# Tuning a minibinder against a DUF6894 family protein

The target, a DUF6894 family protein from the Rhizobium/Agrobacterium group: MPRYVFHVRTRHRLERDKEGGLFTSADAAHVTAIMAARDMAAQDQLSGTLDLEKRIEICDEGDRCVATVWLTTVAGL

The starting 72-residue minibinder: SRREELESILSFLEDMHEVIKEFPELFSAKNIFEVLDSLLEQAKFPRNEEDKEIYIRIKNLIEKMKKEISSQ

In silico complex, binder last:
């Protein structure tokens, strides 16, 4: 199974995901990232800390980014 | 265990179903069908009656999701 990492980027920081997960495809990883972004956005909205530039970058083992999920997209902004 | 694997698949499907309803514009039928087909293949071959019960729930949810997407 291919491995994908989910880096969290904001305007000024990149939090690298060193472990990632195993997925059958990039599509499965992308679905997982959308679900994670929704949870993160809900948590950040409740605490009043939602960063408009916060996003999850889905990258393969070669560190090539194959998709990006913006938290604003799943927060309705 | 096989039961834990099947429960994990069912939980993922329930979450995925909810997110698709909330953000239908983020998904295409192609993306969804590929994921659903892969999960159904992973869920095959329950080992006992409890596993069989979970497998049937997985299969039914996948079929429901496919019908909902196809009607759009």
């Amino acid at each position: 199974m291919p491995r994908y990492v989910f880096h969290v980027r904001t305007r000024h920081r990149l939090e690298r995901d060193k472990e990632g997960g195993l997925f059958t495809s990039a599509d499965a990883a992308h679905v997982t990232a959308i679900m994670a972004a929704r949870d993160m956005a809900a948590q950040d909205q409740l605490s009043g800390t939602l960063d408009l530039e916060k996003r999850i970058e889905i990258c393969d083992e070669g560190d090539r980014c194959v998709a990006t999920v913006w938290l604003t997209t799943v927060a309705g902004l | 265990s096989r039961r834990e694997e099947l429960e994990s698949i069912l939980s993922f499907l329930e979450d995925m179903h909810e997110v698709i309803k909330e953000f239908p514009e983020l998904f295409s039928a192609k993306n969804i069908f590929e994921v659903l087909d892969s999960l159904l293949e992973q869920a095959k071959f329950p080992r006992n009656e409890e596993d069989k019960e979970i497998y049937i729930r997985i299969k039914n949810l996948i079929e429901k999701m496919k019908k909902e997407i196809s009607s759009q």

The target site centres on a helical stretch from Asp27 to Asp39, where hydrophobic Ala28, Val31, Ile34 and Met35 lie between charged Asp27 and Arg38. Thr24 and Ser25 form one edge, and Thr73, Val74 and Gly76 another. The binder meets it with two helices and their connecting loop.

Every structure and outcome here comes from prediction rather than measurement. Substitutions are always in the binder, and each variant is built on and compared with the incumbent, the best design so far.

## 1. Met16Leu, Phe27Gln, Glu34Asp

Problem: Met16 and Phe27 touch target Val31, Phe27 also touches target Ile34, and Glu34 sits near target Asp27. Do these substitutions leave affinity intact?

Solution: No, predicted affinity drops sharply, and no reliable pose emerges. Polar glutamine may suit the hydrophobic patch poorly, though any of the three could be responsible.

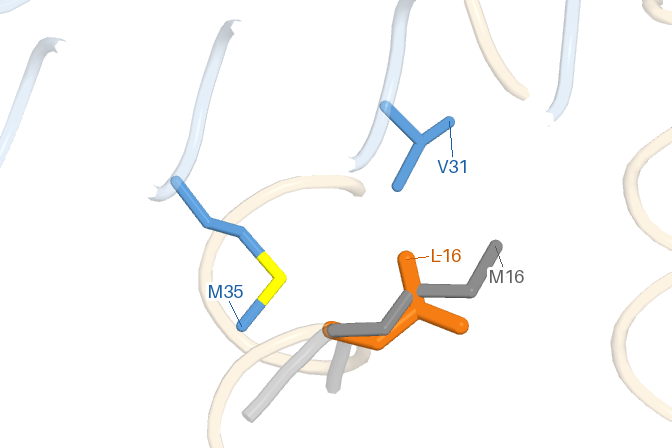
Met16Leu beside target Val31 and Met35, with the old side chain gray, the new one orange and the target's residues blue. Dashes in these pictures mark polar contacts in a single prediction; some don't hold up in repeat predictions, and the text doesn't count them.

## 2. Glu22Pro

Problem: Glu22, in the first helix, forms a salt bridge with target Arg38. How does proline alter recognition?

Solution: Modelled recognition worsens greatly, leaving the pose uncertain. Proline removes the charge and a backbone NH, so both the bridge and the helix probably suffer.

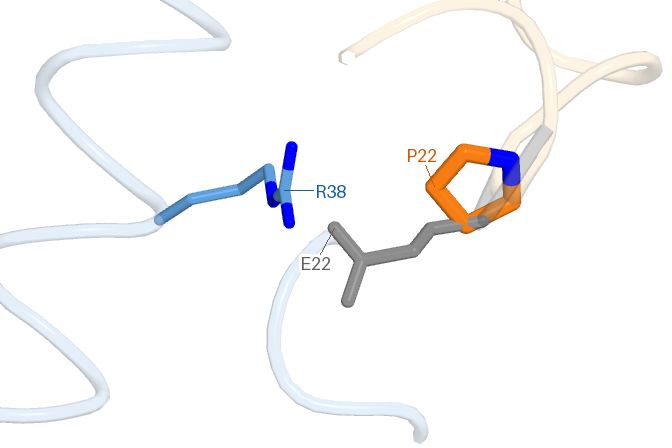
Glu22Pro beside target Arg38.

## 3. Phe12Trp, Glu18Arg, Glu22Gly

Problem: Phe12 rests on target Met35, while both glutamates pair with target Arg38. I'm curious: does this variant hold the target more firmly?

Solution: No, far less firmly in the prediction, with no dependable pose. Losing both acids and placing a positive charge near the target's arginine is a plausible cause.

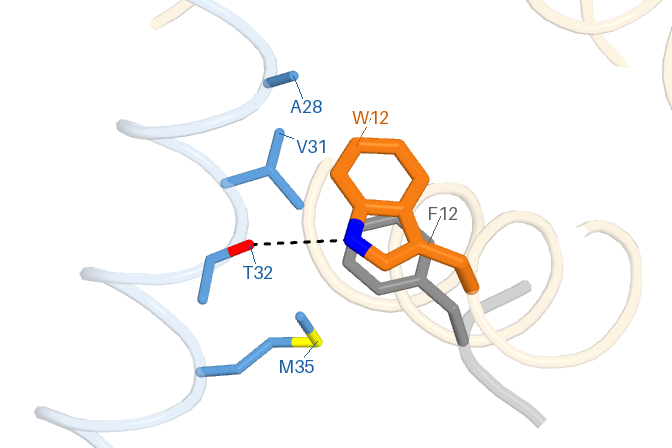
Phe12Trp with target Ala28, Val31, Thr32 and Met35.

## 4. Met16Phe, Glu18Pro

Problem: Met16 contacts target Val31, and Glu18 bridges to target Arg38. Is this variant a stronger binder than the incumbent?

Solution: No, it is predicted to be weaker, and its placement is unclear. Proline may distort the first helix, or the rigid ring may fit less well than methionine.

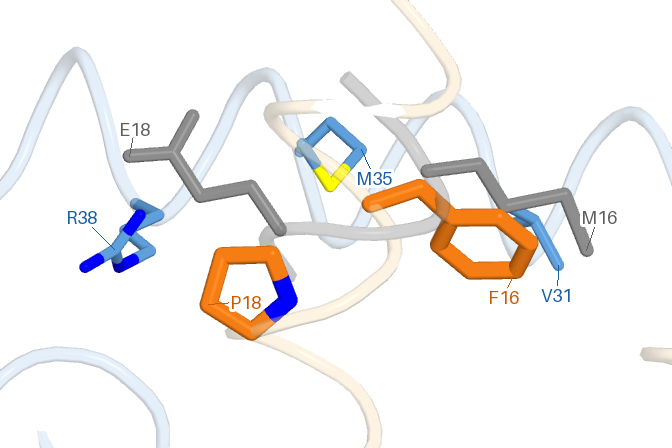
Met16Phe and Glu18Pro with target Val31, Met35 and Arg38.

## 5. Phe23Tyr, Glu34His, Ser38Pro

Problem: The loop's Phe23 touches target Arg38 and Val74. In the second helix, Glu34 lies near target Asp27 and Ser38 meets target Thr24. What is this trio likely to do to binding?

Solution: Likely enhance it, by the prediction, and it becomes the incumbent. Tyr23 still touches target Val74 and hydrogen-bonds to the backbone there and at Gly76. His34 replaces a like-charge pairing with a hydrogen bond to target Asp27, and Pro38 stays against target Thr24. Any of these could contribute.

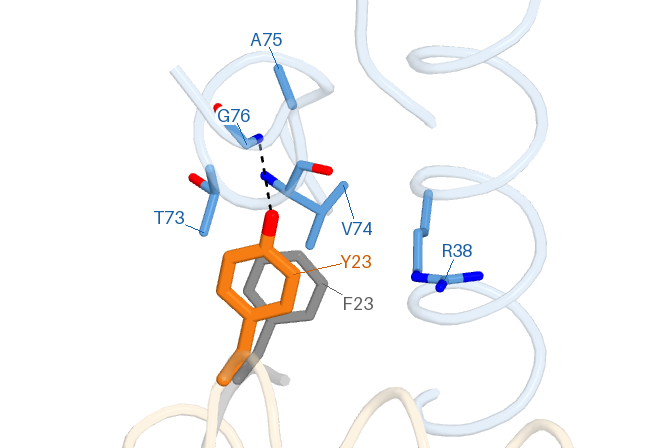
Phe23Tyr with target Arg38 and Thr73 through Gly76.

## 6. Phe27Ile

Problem: Phe27 reaches from the loop to target Val31 and Ile34. Does isoleucine compromise recognition?

Solution: Yes, severely in the model, which finds no convincing pose. Hydrophobicity alone seems insufficient, and the ring's shape probably matters.

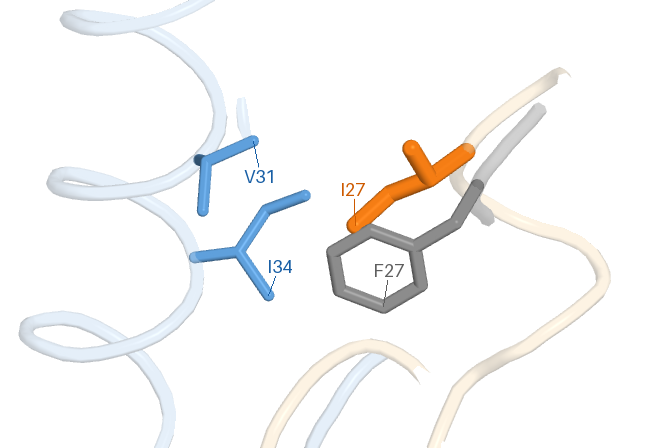
Phe27Ile beside target Val31 and Ile34.

## 7. Glu18Asp, His34Leu, Val35Phe

Problem: Glu18 pairs with target Arg38, His34 hydrogen-bonds to target Asp27, and Val35 sits against target Ala28 and Val31. Does affinity survive these substitutions?

Solution: No, computed affinity falls steeply and the pose is unresolved. Aspartate has less reach, leucine's side chain cannot hydrogen-bond, and phenylalanine may crowd the site, but their effects cannot be separated.

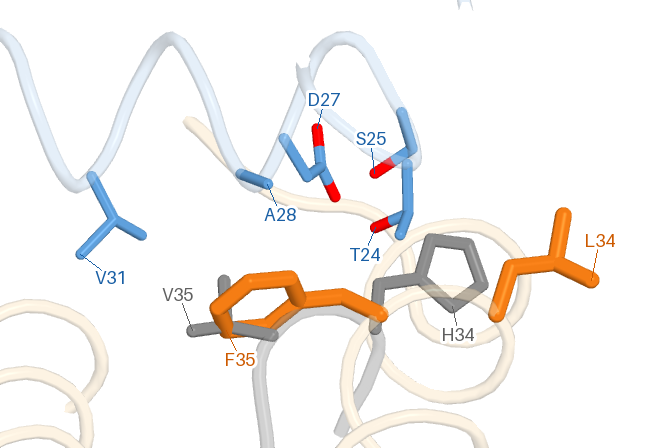
Val35Phe and His34Leu with target Thr24, Ser25, Asp27, Ala28 and Val31.

## 8. Asn31Gly

Problem: Asn31, in the second helix, leans on target Asp27. How does removing its side chain alter recognition?

Solution: Predicted recognition improves greatly, making this the incumbent. Gly31 only grazes target Asp27, Ala28 and Val31, but its neighbours rearrange. Lys30 reaches target Asp27, and His34 moves to target Thr24 and Ser25, hydrogen-bonding to the serine instead of Asp27. Glu18 loses its salt bridge, and Leu26 leaves target Ile34. Removing bulk may let the helix settle more comfortably.

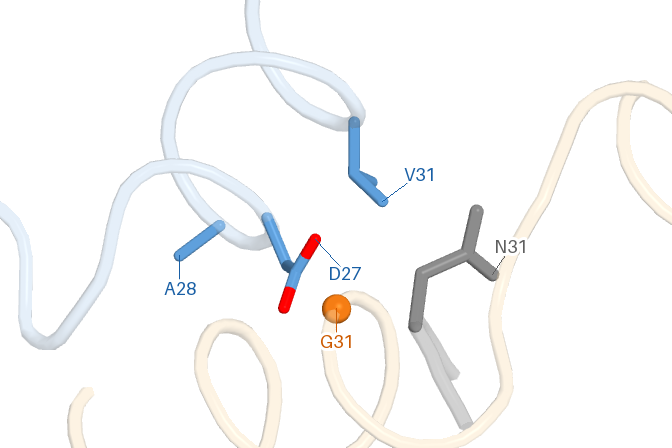
Asn31Gly with target Asp27, Ala28 and Val31.

## 9. Phe12Leu, Tyr23Ser, Gly31Asn

Problem: Phe12 touches target Met35, Tyr23 touches target Val74, and Gly31 skims the target helix. Would you expect a firmer hold after these substitutions?

Solution: No, the computed hold is much weaker, without a trustworthy pose. Restoring Asn31 undoes a gain, and losing two aromatic rings may add to the cost.

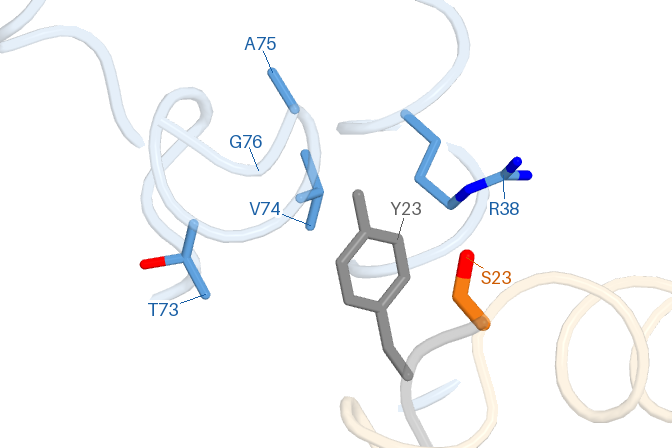
Tyr23Ser with target Arg38 and Thr73 through Gly76.

## 10. Phe27Tyr

Problem: Phe27 still covers target Val31 and Ile34. Is the tyrosine variant a stronger binder?

Solution: No, it is predicted to be far weaker, with no settled pose. The added hydroxyl may lack room or a polar partner. Together with isoleucine's result, this suggests a close fit for phenylalanine.

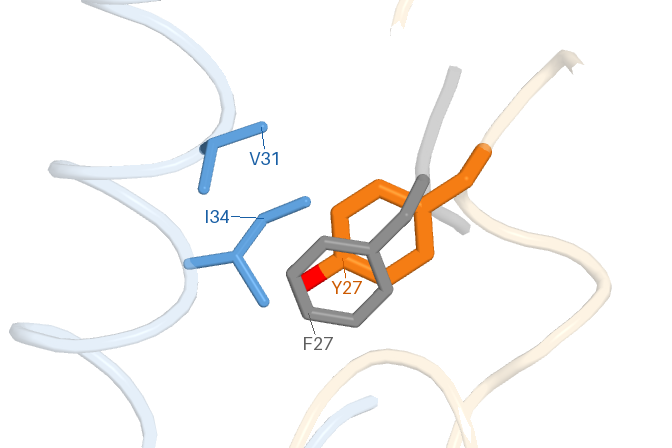
Phe27Tyr beside target Val31 and Ile34.

## 11. Tyr23Asn, His34Leu

Problem: Tyr23 contacts target Val74, while His34 touches target Thr24 and hydrogen-bonds to target Ser25. What should this pair do to binding?

Solution: The prediction is that it diminishes binding greatly. Asn23 finds no lasting contact, Leu34 keeps only target Thr24, and Met16 leaves target Val31. Both edges of the site appear to loosen.

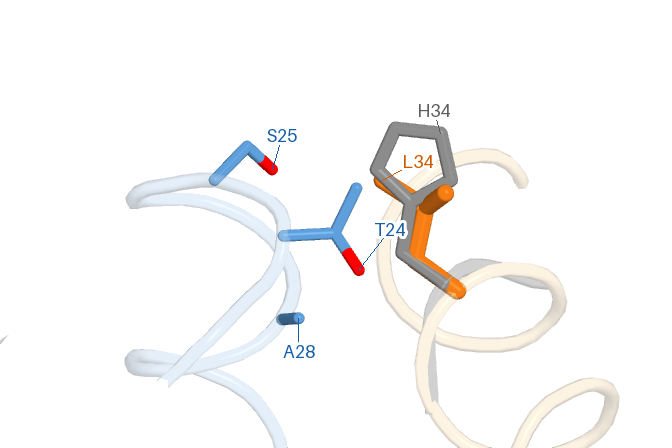
His34Leu with target Thr24, Ser25 and Ala28.

## 12. Leu26Asp, Ser28Asn

Problem: In the loop, Leu26 rests on target Thr73 and Ser28 brushes target Asp27. Do these substitutions compromise recognition?

Solution: Yes, modelled recognition suffers badly, and no pose is credible. Burying a charge in place of leucine could be costly, though Asn28 may share the blame.

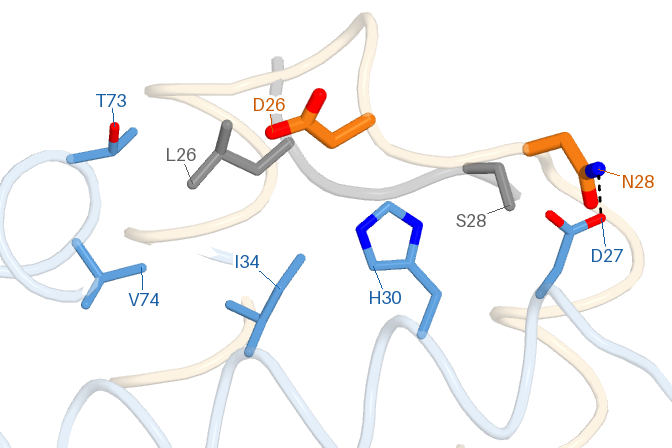
Leu26Asp and Ser28Asn with target Asp27, His30, Ile34, Thr73 and Val74.

## 13. Glu18Tyr

Problem: Glu18 now has no persistent contact with the target. Does tyrosine leave affinity intact?

Solution: No, predicted affinity drops sharply. Tyr18 just reaches target Arg38, while Lys30 loses target Asp27 and His34 loses its packing against target Thr24 and Ser25. The local contacts do not explain this, though the acid may help by attracting target Arg38 from a distance.

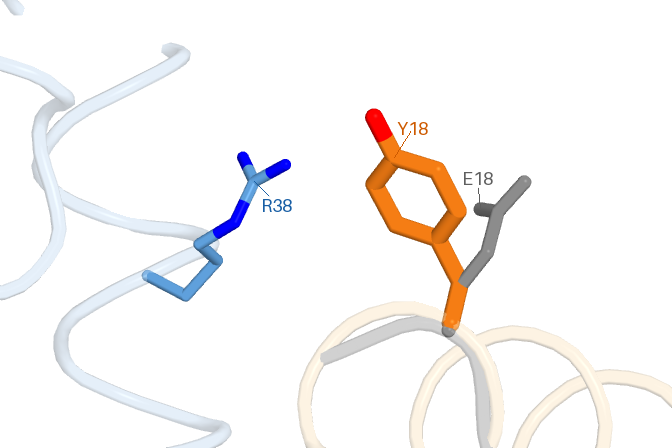
Glu18Tyr beside target Arg38.

## 14. Phe12Val, Met16Asp, Ile32Thr

Problem: Phe12 and Met16 share target Met35, Met16 also contacts target Val31, and Ile32 grazes that valine. How does this trio alter recognition?

Solution: Computed recognition is far poorer, and the pose is uncertain. Smaller or more polar side chains probably strip cover from the hydrophobic patch.

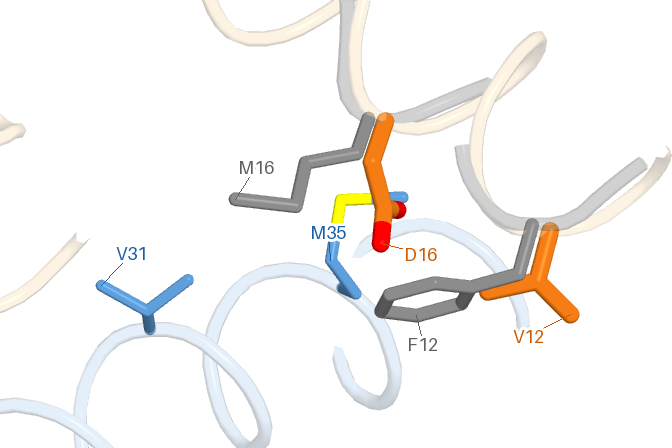
Met16Asp and Phe12Val, laid onto the earlier design's pose, with target Val31 and Met35.

## 15. Asp15Glu, Glu18Val

Problem: Asp15 lightly touches target Met35, and Glu18 has no regular partner. I'd welcome your view: is the target now held more firmly?

Solution: No, much less firmly in the model. Glu15 meets target Met35 but nears the like-charged target Asp39, and Val18 grazes target Arg38. Leu26 regains target Ile34 and His34 shifts from target Thr24 to Asp27, while Met16 loses target Met35 and Lys30 loses target Asp27. A poorer charge match may be responsible.

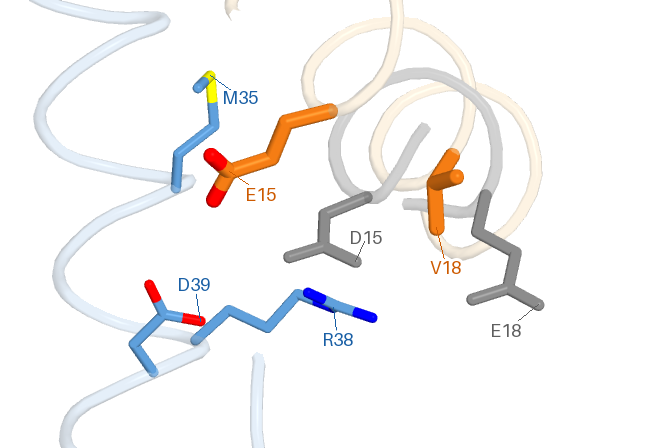
Asp15Glu and Glu18Val with target Met35, Arg38 and Asp39.

## 16. Tyr23Phe, His34Glu

Problem: Tyr23 lies against target Val74, and His34 against target Thr24 and Ser25. Does restoring both starting residues give a stronger binder?

Solution: Yes, it is predicted to be stronger and becomes the incumbent. Phe23 contacts target Val74 and Gly76. Glu34 keeps target Thr24 and the hydrogen bond to Ser25, and Lys30 now bonds to that serine too. Glu34 is again near target Asp27, but Lys30 may offset the repulsion. Variant 5's tyrosine and histidine thus seem dispensable, at least with Gly31 present.

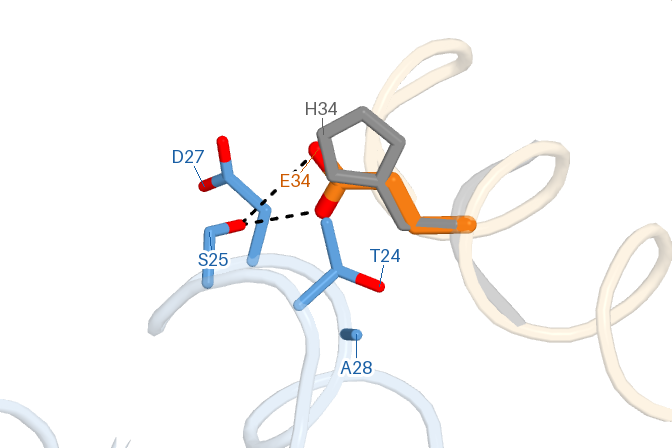
His34Glu with target Thr24, Ser25, Asp27 and Ala28.

## 17. Phe27Val, Ile32Leu, Val35Gln

Problem: Phe27 covers target Val31 and Ile34, Ile32 skims target Val31, and Val35 touches target Ala28 and Val31. What are these substitutions likely to do?

Solution: Greatly diminish predicted binding. Val27 and Leu32 make only glancing contact, and Lys30 slips off target Asp27. Gln35 keeps valine's partners, adds the target's own Phe23, and hydrogen-bonds to target Thr32 and the Ala28 backbone. These gains apparently cannot offset the losses, probably including Phe27's ring.

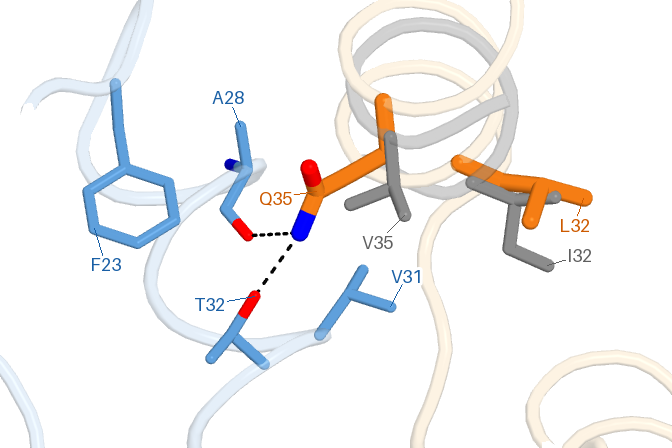
Val35Gln and Ile32Leu with target Phe23, Ala28, Val31 and Thr32.

## 18. Asp15Ser, Glu22Arg, Glu34Asn

Problem: Asp15 sits near target Asp39, Glu22 pairs with target Arg38, and Glu34 bonds to target Ser25 near Asp27. Does this trio compromise recognition?

Solution: Yes, heavily in the prediction. Ser15 touches target Met35 and Asn34 hydrogen-bonds to target Asp27, but Arg22 finds no partner. Phe12, Leu26 and Val35 gain contacts, while Lys30 loses target Ser25 and Asp27, and Met16 loses target Met35. The broken salt bridge and displaced lysine may outweigh the relief from like charges.

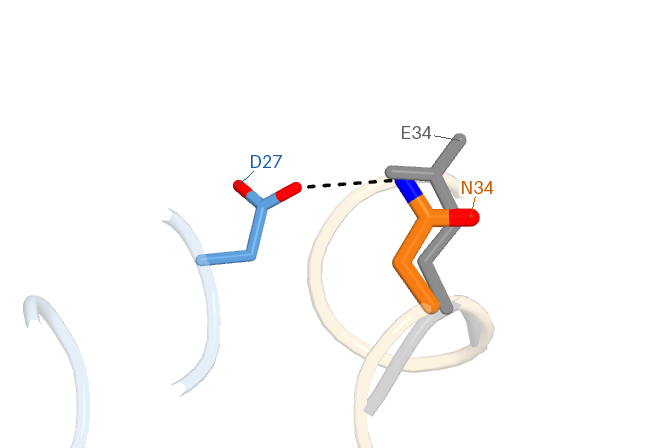
Glu34Asn beside target Asp27, with the old binder laid onto the new pose.

## What this target wants

The best design is variant 16: SRREELESILSFLEDMHEVIKEFPELFSAKGIFEVLDPLLEQAKFPRNEEDKEIYIRIKNLIEKMKKEISSQ

It differs from the start only by Asn31Gly and Ser38Pro, and is predicted to bind far better, with a confidently modelled interface. Only the glycine's benefit is shown in isolation.

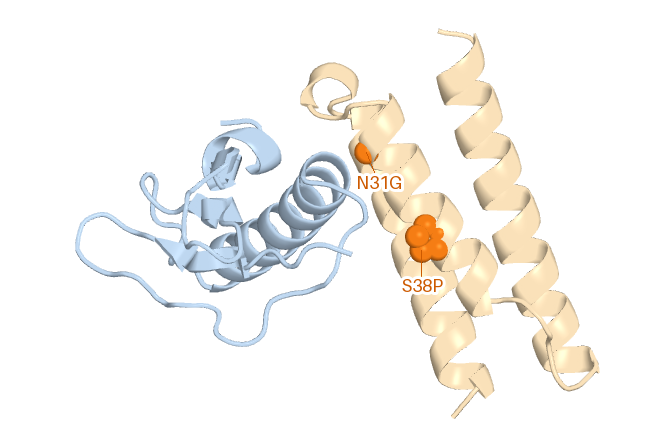
The final complex, with the target pale blue, the binder pale orange and side chains that differ from the start as orange spheres.

The predictions favor hydrophobic cover for target Val31, Ile34 and Met35, supplied by binder Phe12, Met16, Val19, Phe27 and Val35. Phe27 has the clearest support, since both isoleucine and tyrosine fare poorly alone. At the edge, they favor an aromatic ring at binder position 23 against target Val74, and Leu26 against target Thr73.

They also favor acids facing target Arg38: Glu22 for the salt bridge, and Glu18 even without a steady contact. In the second helix, they favor glycine at 31, with Lys30 forming a salt bridge to target Asp27 and joining Glu34 in hydrogen bonds to target Ser25.

The changes to avoid appear to be proline in the first helix, loss or reversal of those acids, and small or polar replacements for the hydrophobic contacts. Much of that evidence comes from combined substitutions, so it is firmer for the pattern than for any single position.